A site built from helices poses a mixed problem for a binder: nonpolar side chains must be covered while the charged groups among them are given partners or left in water. Such a site was offered by a LOB domain-containing protein from Prunus, here paired with a helical minibinder of 81 residues.

The target sequence, possibly one domain of the protein, was: MENRDQGAAQNHACASCKQQRRKCDETCEMAPYFPASRYSEFQNAHKIFGVSNIQKIMAMAAPDRRQAAAESILTEGNARKNYPVHGCLGIIRGLNAQIQGLERELHIMKQHLELCKEKEELDGKKNQSKEEDLQHDQSDGLNFPSQILPDLARL

The starting binder was: SIDKISRDILIDLIDLFFILLILNIDDNGDDDELERIIATLDELLKIVGDDDELKEQASQFQDIFKELAELFEIKKEKKKS

Predicted starting complex, target first:
């Protein structure tokens, strides 16, 4: 944080004003939501929405929801780089497919574990619970989705 | 099932696309973009509607979405006539 007396964020044009080549003053309604540090993300969103539509979206958002609206605008713009037609929906579809794949893998592993338990009961002692490579996956099948979420949040 | 952070992001996206829908219905804008917005909302609402924690909120979004989509069809019919 630091400070210059004038409020550091106010000394540099916000992403919107920089894109429009305008001076940004302390009355700028876009500055709190689109800081200069996020200019490259704003450029992505600008290509998709245009500055006029971004301004309309921000004006239509309730005051307590404006930060969320700004973030969604930037996320959709970023998503359109990799998914030009569907944007964030393309990312969500990919994540859902990954989740479904992991659920199928978990189901298969549960079935294999059950078969191994039955075989150990029949064999008595052979290869009992020798952590098989087939069961060595604690990081793959049970990962918390937060590792997936950072990608979504960056878009 | 969807975790809490993913739920928040989905809700924020739904809010964004509702605003886009309203802007494009009123603005009489590009029909292809409006159809894409409607398709995106429809799919987002299906994802959220399958989540046990979001069922009530998803139902409210679905009601609003249905009303707005009907307004789009009415405006489209008036343009045609």
């Amino acid at each position: 944080m630091e400070n210059r007396d004038q409020g550091a964020a106010q000394n540099h044009a916000c992403a919107s004003c920089k894109q429009q080549r305008r001076k940004c003053d302390e009355t700028c309604e876009m500055a709190p939501y689109f800081p200069a540090s996020r200019y490259s993300e704003f450029q992505n969103a600008h290509k998709i929405f245009g500055v006029s539509n971004i301004q309309k979206i921000m004006a239509m958002a309730a005051p307590d929801r404006r930060q969320a609206a700004a973030e969604s605008i930037l996320t959709e713009g970023n998503a359109r780089k990799n998914y030009p037609v569907h944007g964030c929906l393309g990312i969500i579809r990919g994540l859902n497919a990954q989740i479904q794949g992991l659920e199928r893998e978990l189901h298969i592993m549960k079935q294999h574990l059950e078969l191994c338990k039955e075989k150990e009961e029949l064999d008595g002692k052979k290869n009992q619970s020798k952590e098989e490579d087939l069961q060595h996956d604690q990081s793959d099948g049970l990962n918390f989705p937060s590792q997936i979420l950072p990608d979504l949040a960056r878009l | 099932s969807i975790d809490k952070i993913s739920r928040d992001i989905l809700i924020d996206l739904i809010d964004l696309f509702f605003i886009l829908l309203i802007l494009n219905i009123d603005d009489n804008g590009d029909d292809d973009e409006l159809e894409r917005i409607i398709a995106t909302l429809d799919e987002l609402l299906k994802i959220v509607g399958d989540d046990d924690e979001l069922k009530e909120q998803a139902s409210q979004f679905q009601d609003i979405f249905k009303e707005l989509a009907e307004l789009f069809e009415i405006k489209k019919e008036k343009k045609k006539s």

The binder's first helix laid leucines and an isoleucine against target Phe49, Ile57, Met60 and Ile73, with aspartates on either side reaching target Arg65 and Lys56. Its second helix met target Leu89, Ile92 and Arg93. Each round applied substitutions to the current lead, the best design up to that point. All structures and effects on binding were computed, so they are plausible estimates and not measurements.

Round 1 combined I19V and E43N. Binder Ile19 had rested against target Ile57, Met60 and Ala61, while binder Glu43 had touched target Leu89 and formed a salt bridge with Arg93. The modelled interface deteriorated, and the starting design was kept. The variant could not be placed reliably on the target. A smaller nonpolar side chain or the missing charge could each have been responsible.

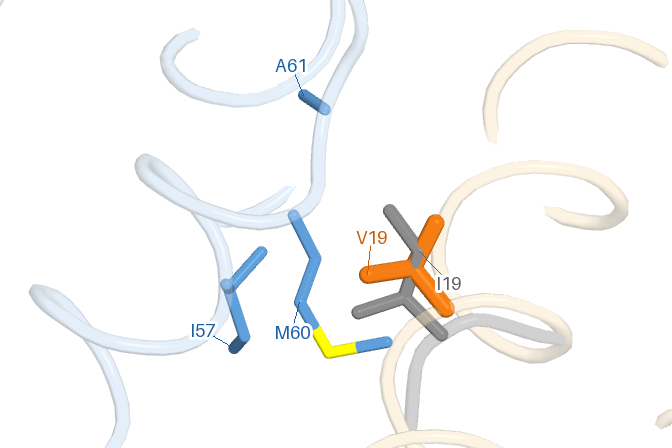
I19V overlaid on the earlier pose, with the old side chain gray, the new one orange and target Ile57, Met60 and Ala61 blue. Dashes in these pictures mark polar contacts in a single prediction; only those that persist from model to model count as bonds in the text.

Round 2 introduced I5W and F17Y. Binder Ile5 had no regular partner, and binder Phe17 lay against target Glu76. The variant was expected to be a weaker binder and was set aside. Its position was uncertain, so no contacts showed whether the bulky indole or the added hydroxyl was at fault.

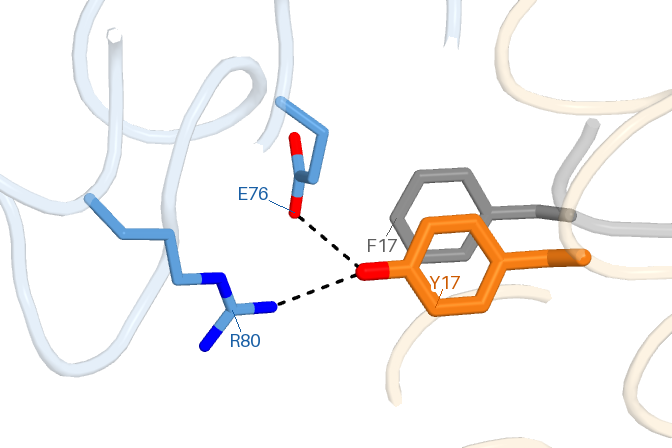
F17Y beside target Glu76 and Arg80.

In round 3, L20Y and I22Q altered the first helix, where Leu20 had contacted target Phe49 and Ile57, and Ile22 had contacted target Met60. The modelled interface improved greatly, and this variant became the current lead. Tyr20 kept target Phe49 but gave up Ile57, and Gln22 stayed on target Met60. Binder Leu23 also reached target Asn53, and binder Arg36 no longer sat near the like charge of target Arg80. Both new side chains offer a packing surface with a polar tip, which may suit the rim of a nonpolar patch. Relief of repulsion may also have helped, and neither substitution could be credited alone.

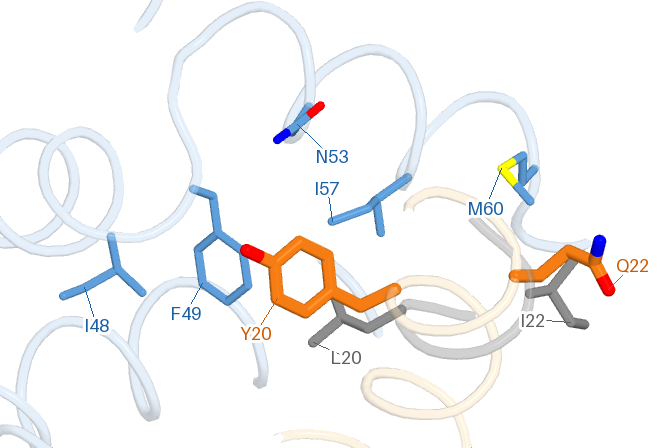
L20Y and I22Q among target Ile48, Phe49, Asn53, Ile57 and Met60.

Round 4 paired I19F, at the position facing target Ile57, Met60 and Ala61, with D27N, at the aspartate bridged to target Lys56. Predicted binding was essentially unchanged, and neither substitution was retained. Phe19 kept the same neighbours, whereas Asn27 only grazed target Asn53 and Lys56. Binder Leu16 and Leu23 gained contact with target Phe49 and Ile57, respectively, but binder Asp12 lost target Ala68 and a backbone hydrogen bond with Ser72. Added packing may have offset the lost polar interactions.

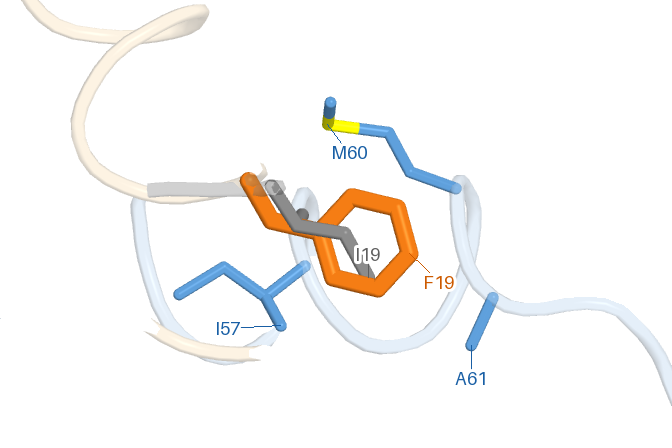
I19F against target Ile57, Met60 and Ala61.

Round 5 brought I2L, L23I and E73K. Of the binder residues replaced, only Leu23 had consistently met the target, at Asn53, Lys56 and Met60. The set was predicted to improve binding and was carried forward. Ile23 touched target Lys56, Ile57 and Met60, and binder Tyr20 picked up target Asn53, although the backbone hydrogen bond between binder Asp12 and target Ser72 disappeared. Binder Leu2 and Lys73 found no steady partners. A better fit of the β-branched isoleucine was thus a plausible explanation, though it was not tested alone.

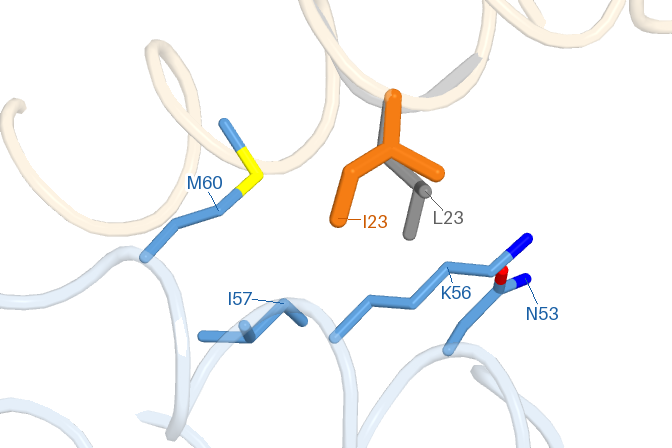
L23I with target Asn53, Lys56, Ile57 and Met60.

The substitutions of round 6 were D15A, L16M and I19V. Binder Asp15 had paired with target Arg65, Leu16 had nestled among target Ile57, Ser72 and Ile73, and Ile19 had covered the patch around target Met60. The modelled interface deteriorated sharply, leaving the current lead in place. No dependable bound arrangement emerged, perhaps because a salt bridge was removed just as two central nonpolar side chains changed shape.

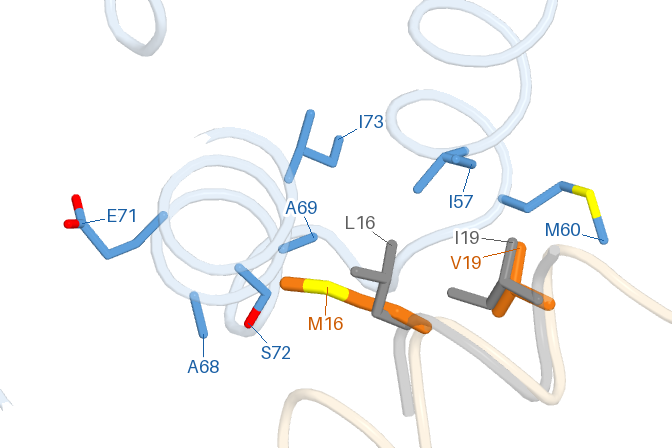
L16M and I19V overlaid on the earlier pose, near target Ile57, Met60, Ser72 and Ile73.

Round 7 tried I5F, Q22L and E43Q. In the binder, Ile5 had lacked a lasting contact, Gln22 had touched target Met60, and Glu43 had engaged target Leu89 and Arg93. A much weaker binder was expected, and the variant was dropped. Its placement was too uncertain for contacts to be read. An amide at position 43 cannot form a salt bridge, a feature shared with round 1, but the other substitutions could also have contributed.

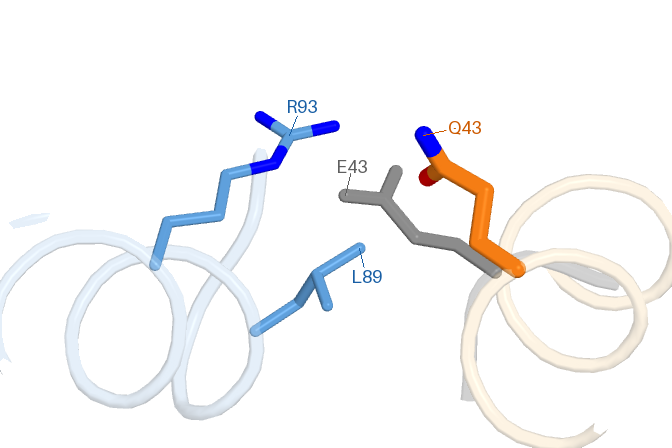
E43Q overlaid on the earlier pose, beside target Leu89 and Arg93.

Round 8 joined L16I with I19F. Both original residues had touched target Ile57, with Leu16 extending to target Ser72 and Ile73, and Ile19 to target Met60 and Ala61. The pair was predicted to impair binding and was not kept. All those contacts survived, while Ile16 added target Ala69 and binder Tyr20 added target Ile57, so the contacts did not explain the result. Since I19F had been tolerated in round 4, suspicion fell on β-branching at position 16, although the surrounding sequence differed.

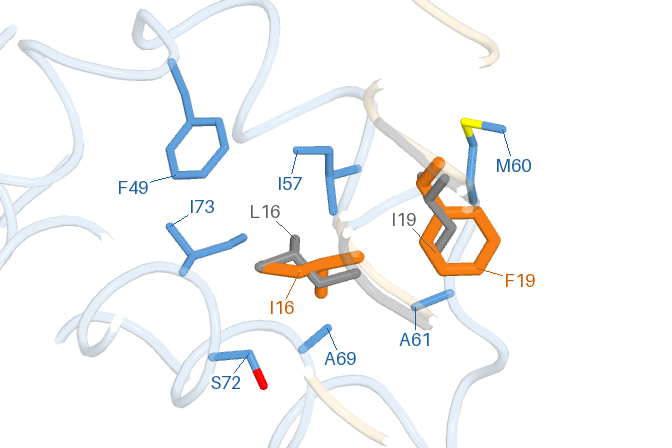
L16I and I19F near target Ile57, Met60, Ala69, Ser72 and Ile73.

Round 9 comprised I9L, L16Q and I19V. Binder Ile9 had touched target Leu152, and binder Leu16 and Ile19 had shared the surface around target Ile57. Predicted binding was severely impaired, and the current lead stood. The complex could not be modelled with confidence. Placing an amide against nonpolar side chains probably carried a desolvation cost, though its share could not be separated from the others.

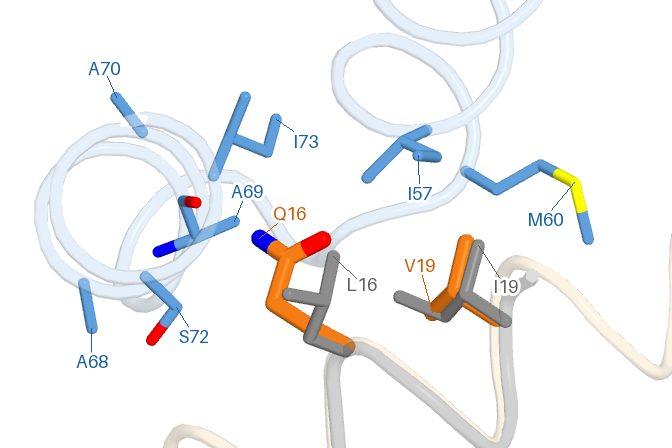
L16Q and I19V overlaid on the earlier pose, near target Ile57, Met60, Ser72 and Ile73.

In round 10 came L10V, I19P and I23K. Binder Leu10 had leaned on target Ile92, while binder Ile19 and Ile23 had covered target Ile57 and Met60, along with Ala61 and Lys56, respectively. The variant was expected to be a far weaker binder and was discarded. It had no well-defined position on the target. Proline could have disturbed the main binding helix, and lysine would have brought positive charge close to target Lys56.

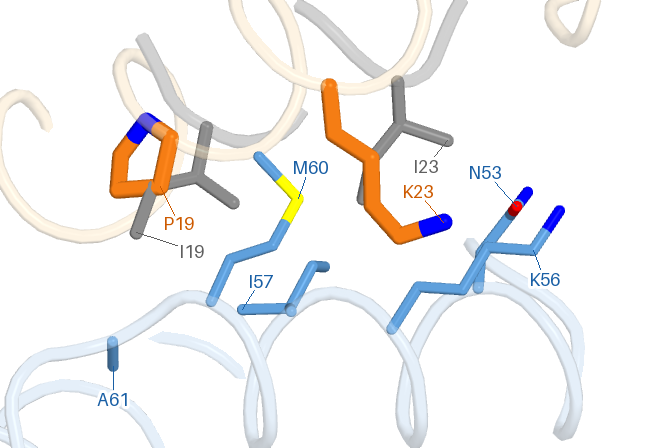
I23K and I19P overlaid on the earlier pose, with target Asn53, Lys56, Ile57, Met60 and Ala61.

Round 11 changed two acidic binder residues through D12E and E43H. Asp12 had bridged to target Arg65 and touched Ala68, and Glu43 had bridged to target Arg93 and touched Leu89. The modelled interface deteriorated greatly, so neither was adopted. The binder shifted, leaving Glu12 just brushing target Ala68 and Ser72, and His43 against target Leu89 alone. The loss of both salt bridges was a likely cause.

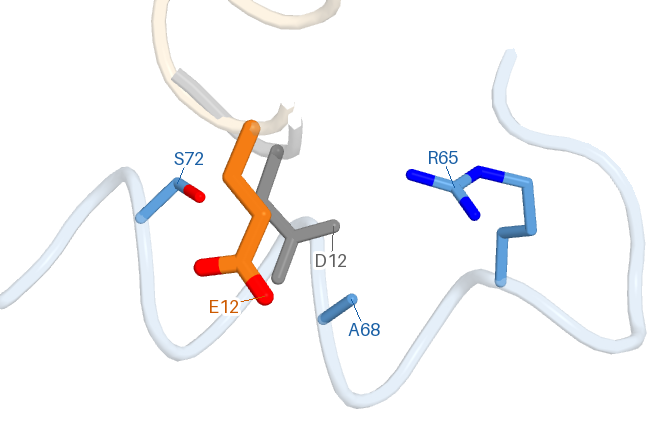
D12E beside target Arg65, Ala68 and Ser72.

Round 12 tested D3Y, at a loop position without a steady partner, and I23T, where isoleucine had contacted target Lys56, Ile57 and Met60. Together they were predicted to impair binding strongly and were left behind. Thr23 lost target Ile57, and binder Ile19 lost target Ala61. Binder Asn24 gained a hydrogen bond to target Asn53, binder Glu33 a salt bridge to target Arg80, and binder Thr40 a contact with target Leu89. These additions apparently could not compensate for poorer coverage of the nonpolar patch.

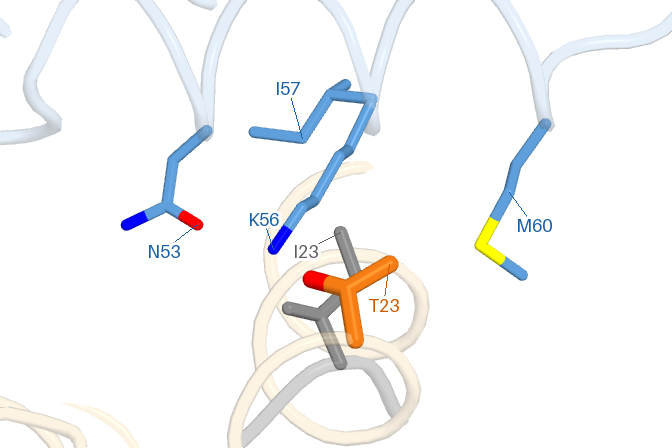
I23T with target Asn53, Lys56, Ile57 and Met60.

Round 13 applied L13M and D15E. Binder Leu13 had touched target Cys88, and binder Asp15 had paired with target Arg65. Expected to be a stronger binder, the variant became the current lead. Met13 stretched across target Ser72, Thr75, Glu76 and Cys88, Glu15 preserved the salt bridge, and binder Leu2 reached target Asn96. The flexible methionine may have filled space that leucine could not, although the longer acid may also have helped.

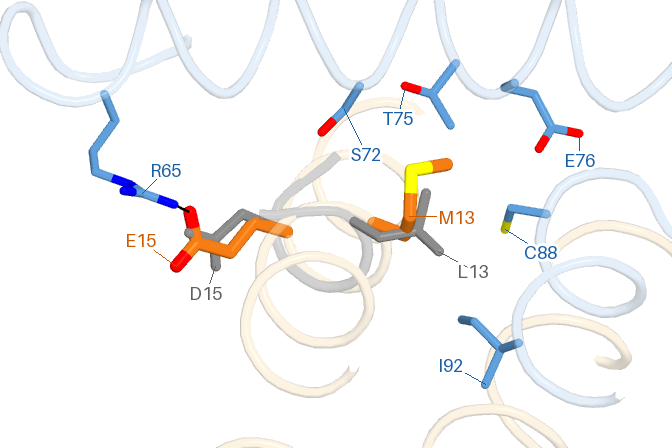
L13M and D15E among target Arg65, Ser72, Thr75, Glu76 and Cys88.

Round 14 made the substitutions D50E and D51Y at the end of the binder's second helix and in the adjoining loop, where neither aspartate had held a regular contact. The modelled interface was about as good as before, and the current lead was retained. Both new residues hydrogen-bonded to target Asn96, and Tyr51 also lay against it and bonded to target Gln100. Other contacts appeared, including binder Leu44 with target Ile92, but binder Leu2 lost target Asn96 and binder Met13 lost target Glu76. Peripheral hydrogen bonds may have gained little over those already made with water.

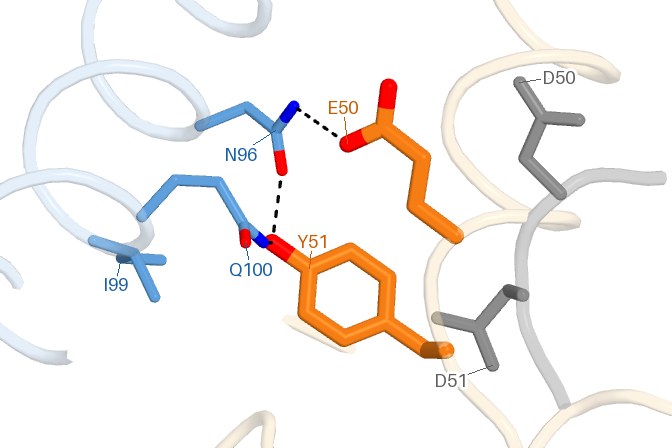
D51Y and D50E near target Asn96, Ile99 and Gln100.

Round 15 coupled S6F with D51Y. Binder Ser6 had only skimmed target Leu95, and binder Asp51 had no consistent partner. The variant was expected to be a much weaker binder and was not taken further. Neither new ring found a stable contact, and the binder moved, separating its Leu2, Leu10 and Met13 from target Asn96, Ile92 and Thr75, respectively. Because D51Y had been tolerated alongside D50E, bulk at position 6 was the likelier cause.

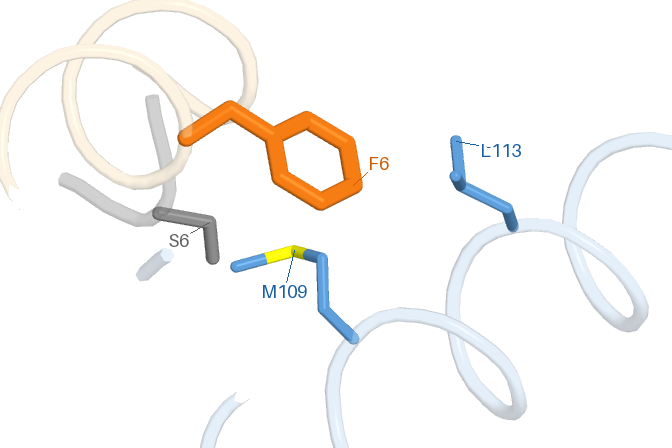
S6F with the old binder overlaid on the new pose, near target Met109 and Leu113.

Round 16 examined Y20F and E43D. Binder Tyr20 had lain against target Phe49 and Asn53, and binder Glu43 had engaged target Leu89 and Arg93. The modelled interface deteriorated, and both substitutions were rejected. Phe20 and Asp43 kept those partners, salt bridge included, and only the contact of binder Met13 with target Glu76 was lost. The contacts therefore explained little, though the tyrosine hydroxyl or the reach of glutamate may have mattered.

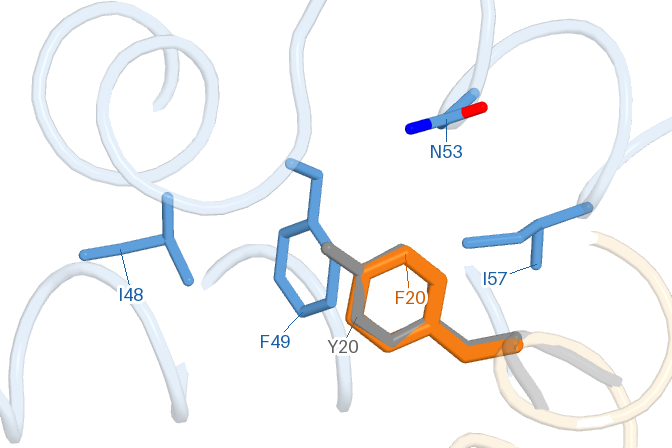
Y20F among target Ile48, Phe49, Asn53 and Ile57.

The best design overall came from round 13 and carried I2L, L13M, D15E, L20Y, I22Q, L23I and E73K. Its interface was modelled with confidence, and it was predicted to bind far better than the starting design.

Its sequence was: SLDKISRDILIDMIELFFIYLQINIDDNGDDDELERIIATLDELLKIVGDDDELKEQASQFQDIFKELAELFKIKKEKKKS

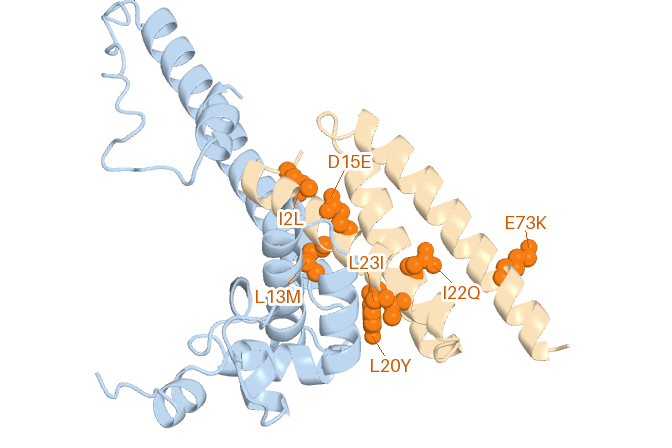
The final complex, with the target pale blue, the binder pale orange and side chains that differ from the start as orange spheres.

The predictions favored a first helix whose Leu16, Ile19 and Ile23 covered the target surface around Ile57, Met60 and Ile73, with phenylalanine tolerated at position 19 in one setting. Binder Met13 and Phe17 extended this face toward target Glu76 and Cys88, while binder Leu10, Leu44 and Ile47 covered target Leu89 and Ile92. At the rim, the preferred binder had polar-tipped Tyr20 and Gln22 against target Phe49 and Met60. Its acids met the target's positive charges: positions 12 and 15 paired with Arg65, Glu43 with Arg93 and, apparently less critically, Asp27 with Lys56.

Since substitutions always came in groups, the lessons for single positions remained inferences. The predictions disfavored designs that shortened binder position 19 or put proline there, replaced Leu16, made position 23 polar, added bulk at position 6 or exchanged Glu43. They favored a well-covered nonpolar centre flanked by matching charges, and extra polar contacts at the periphery did not appear to substitute for it.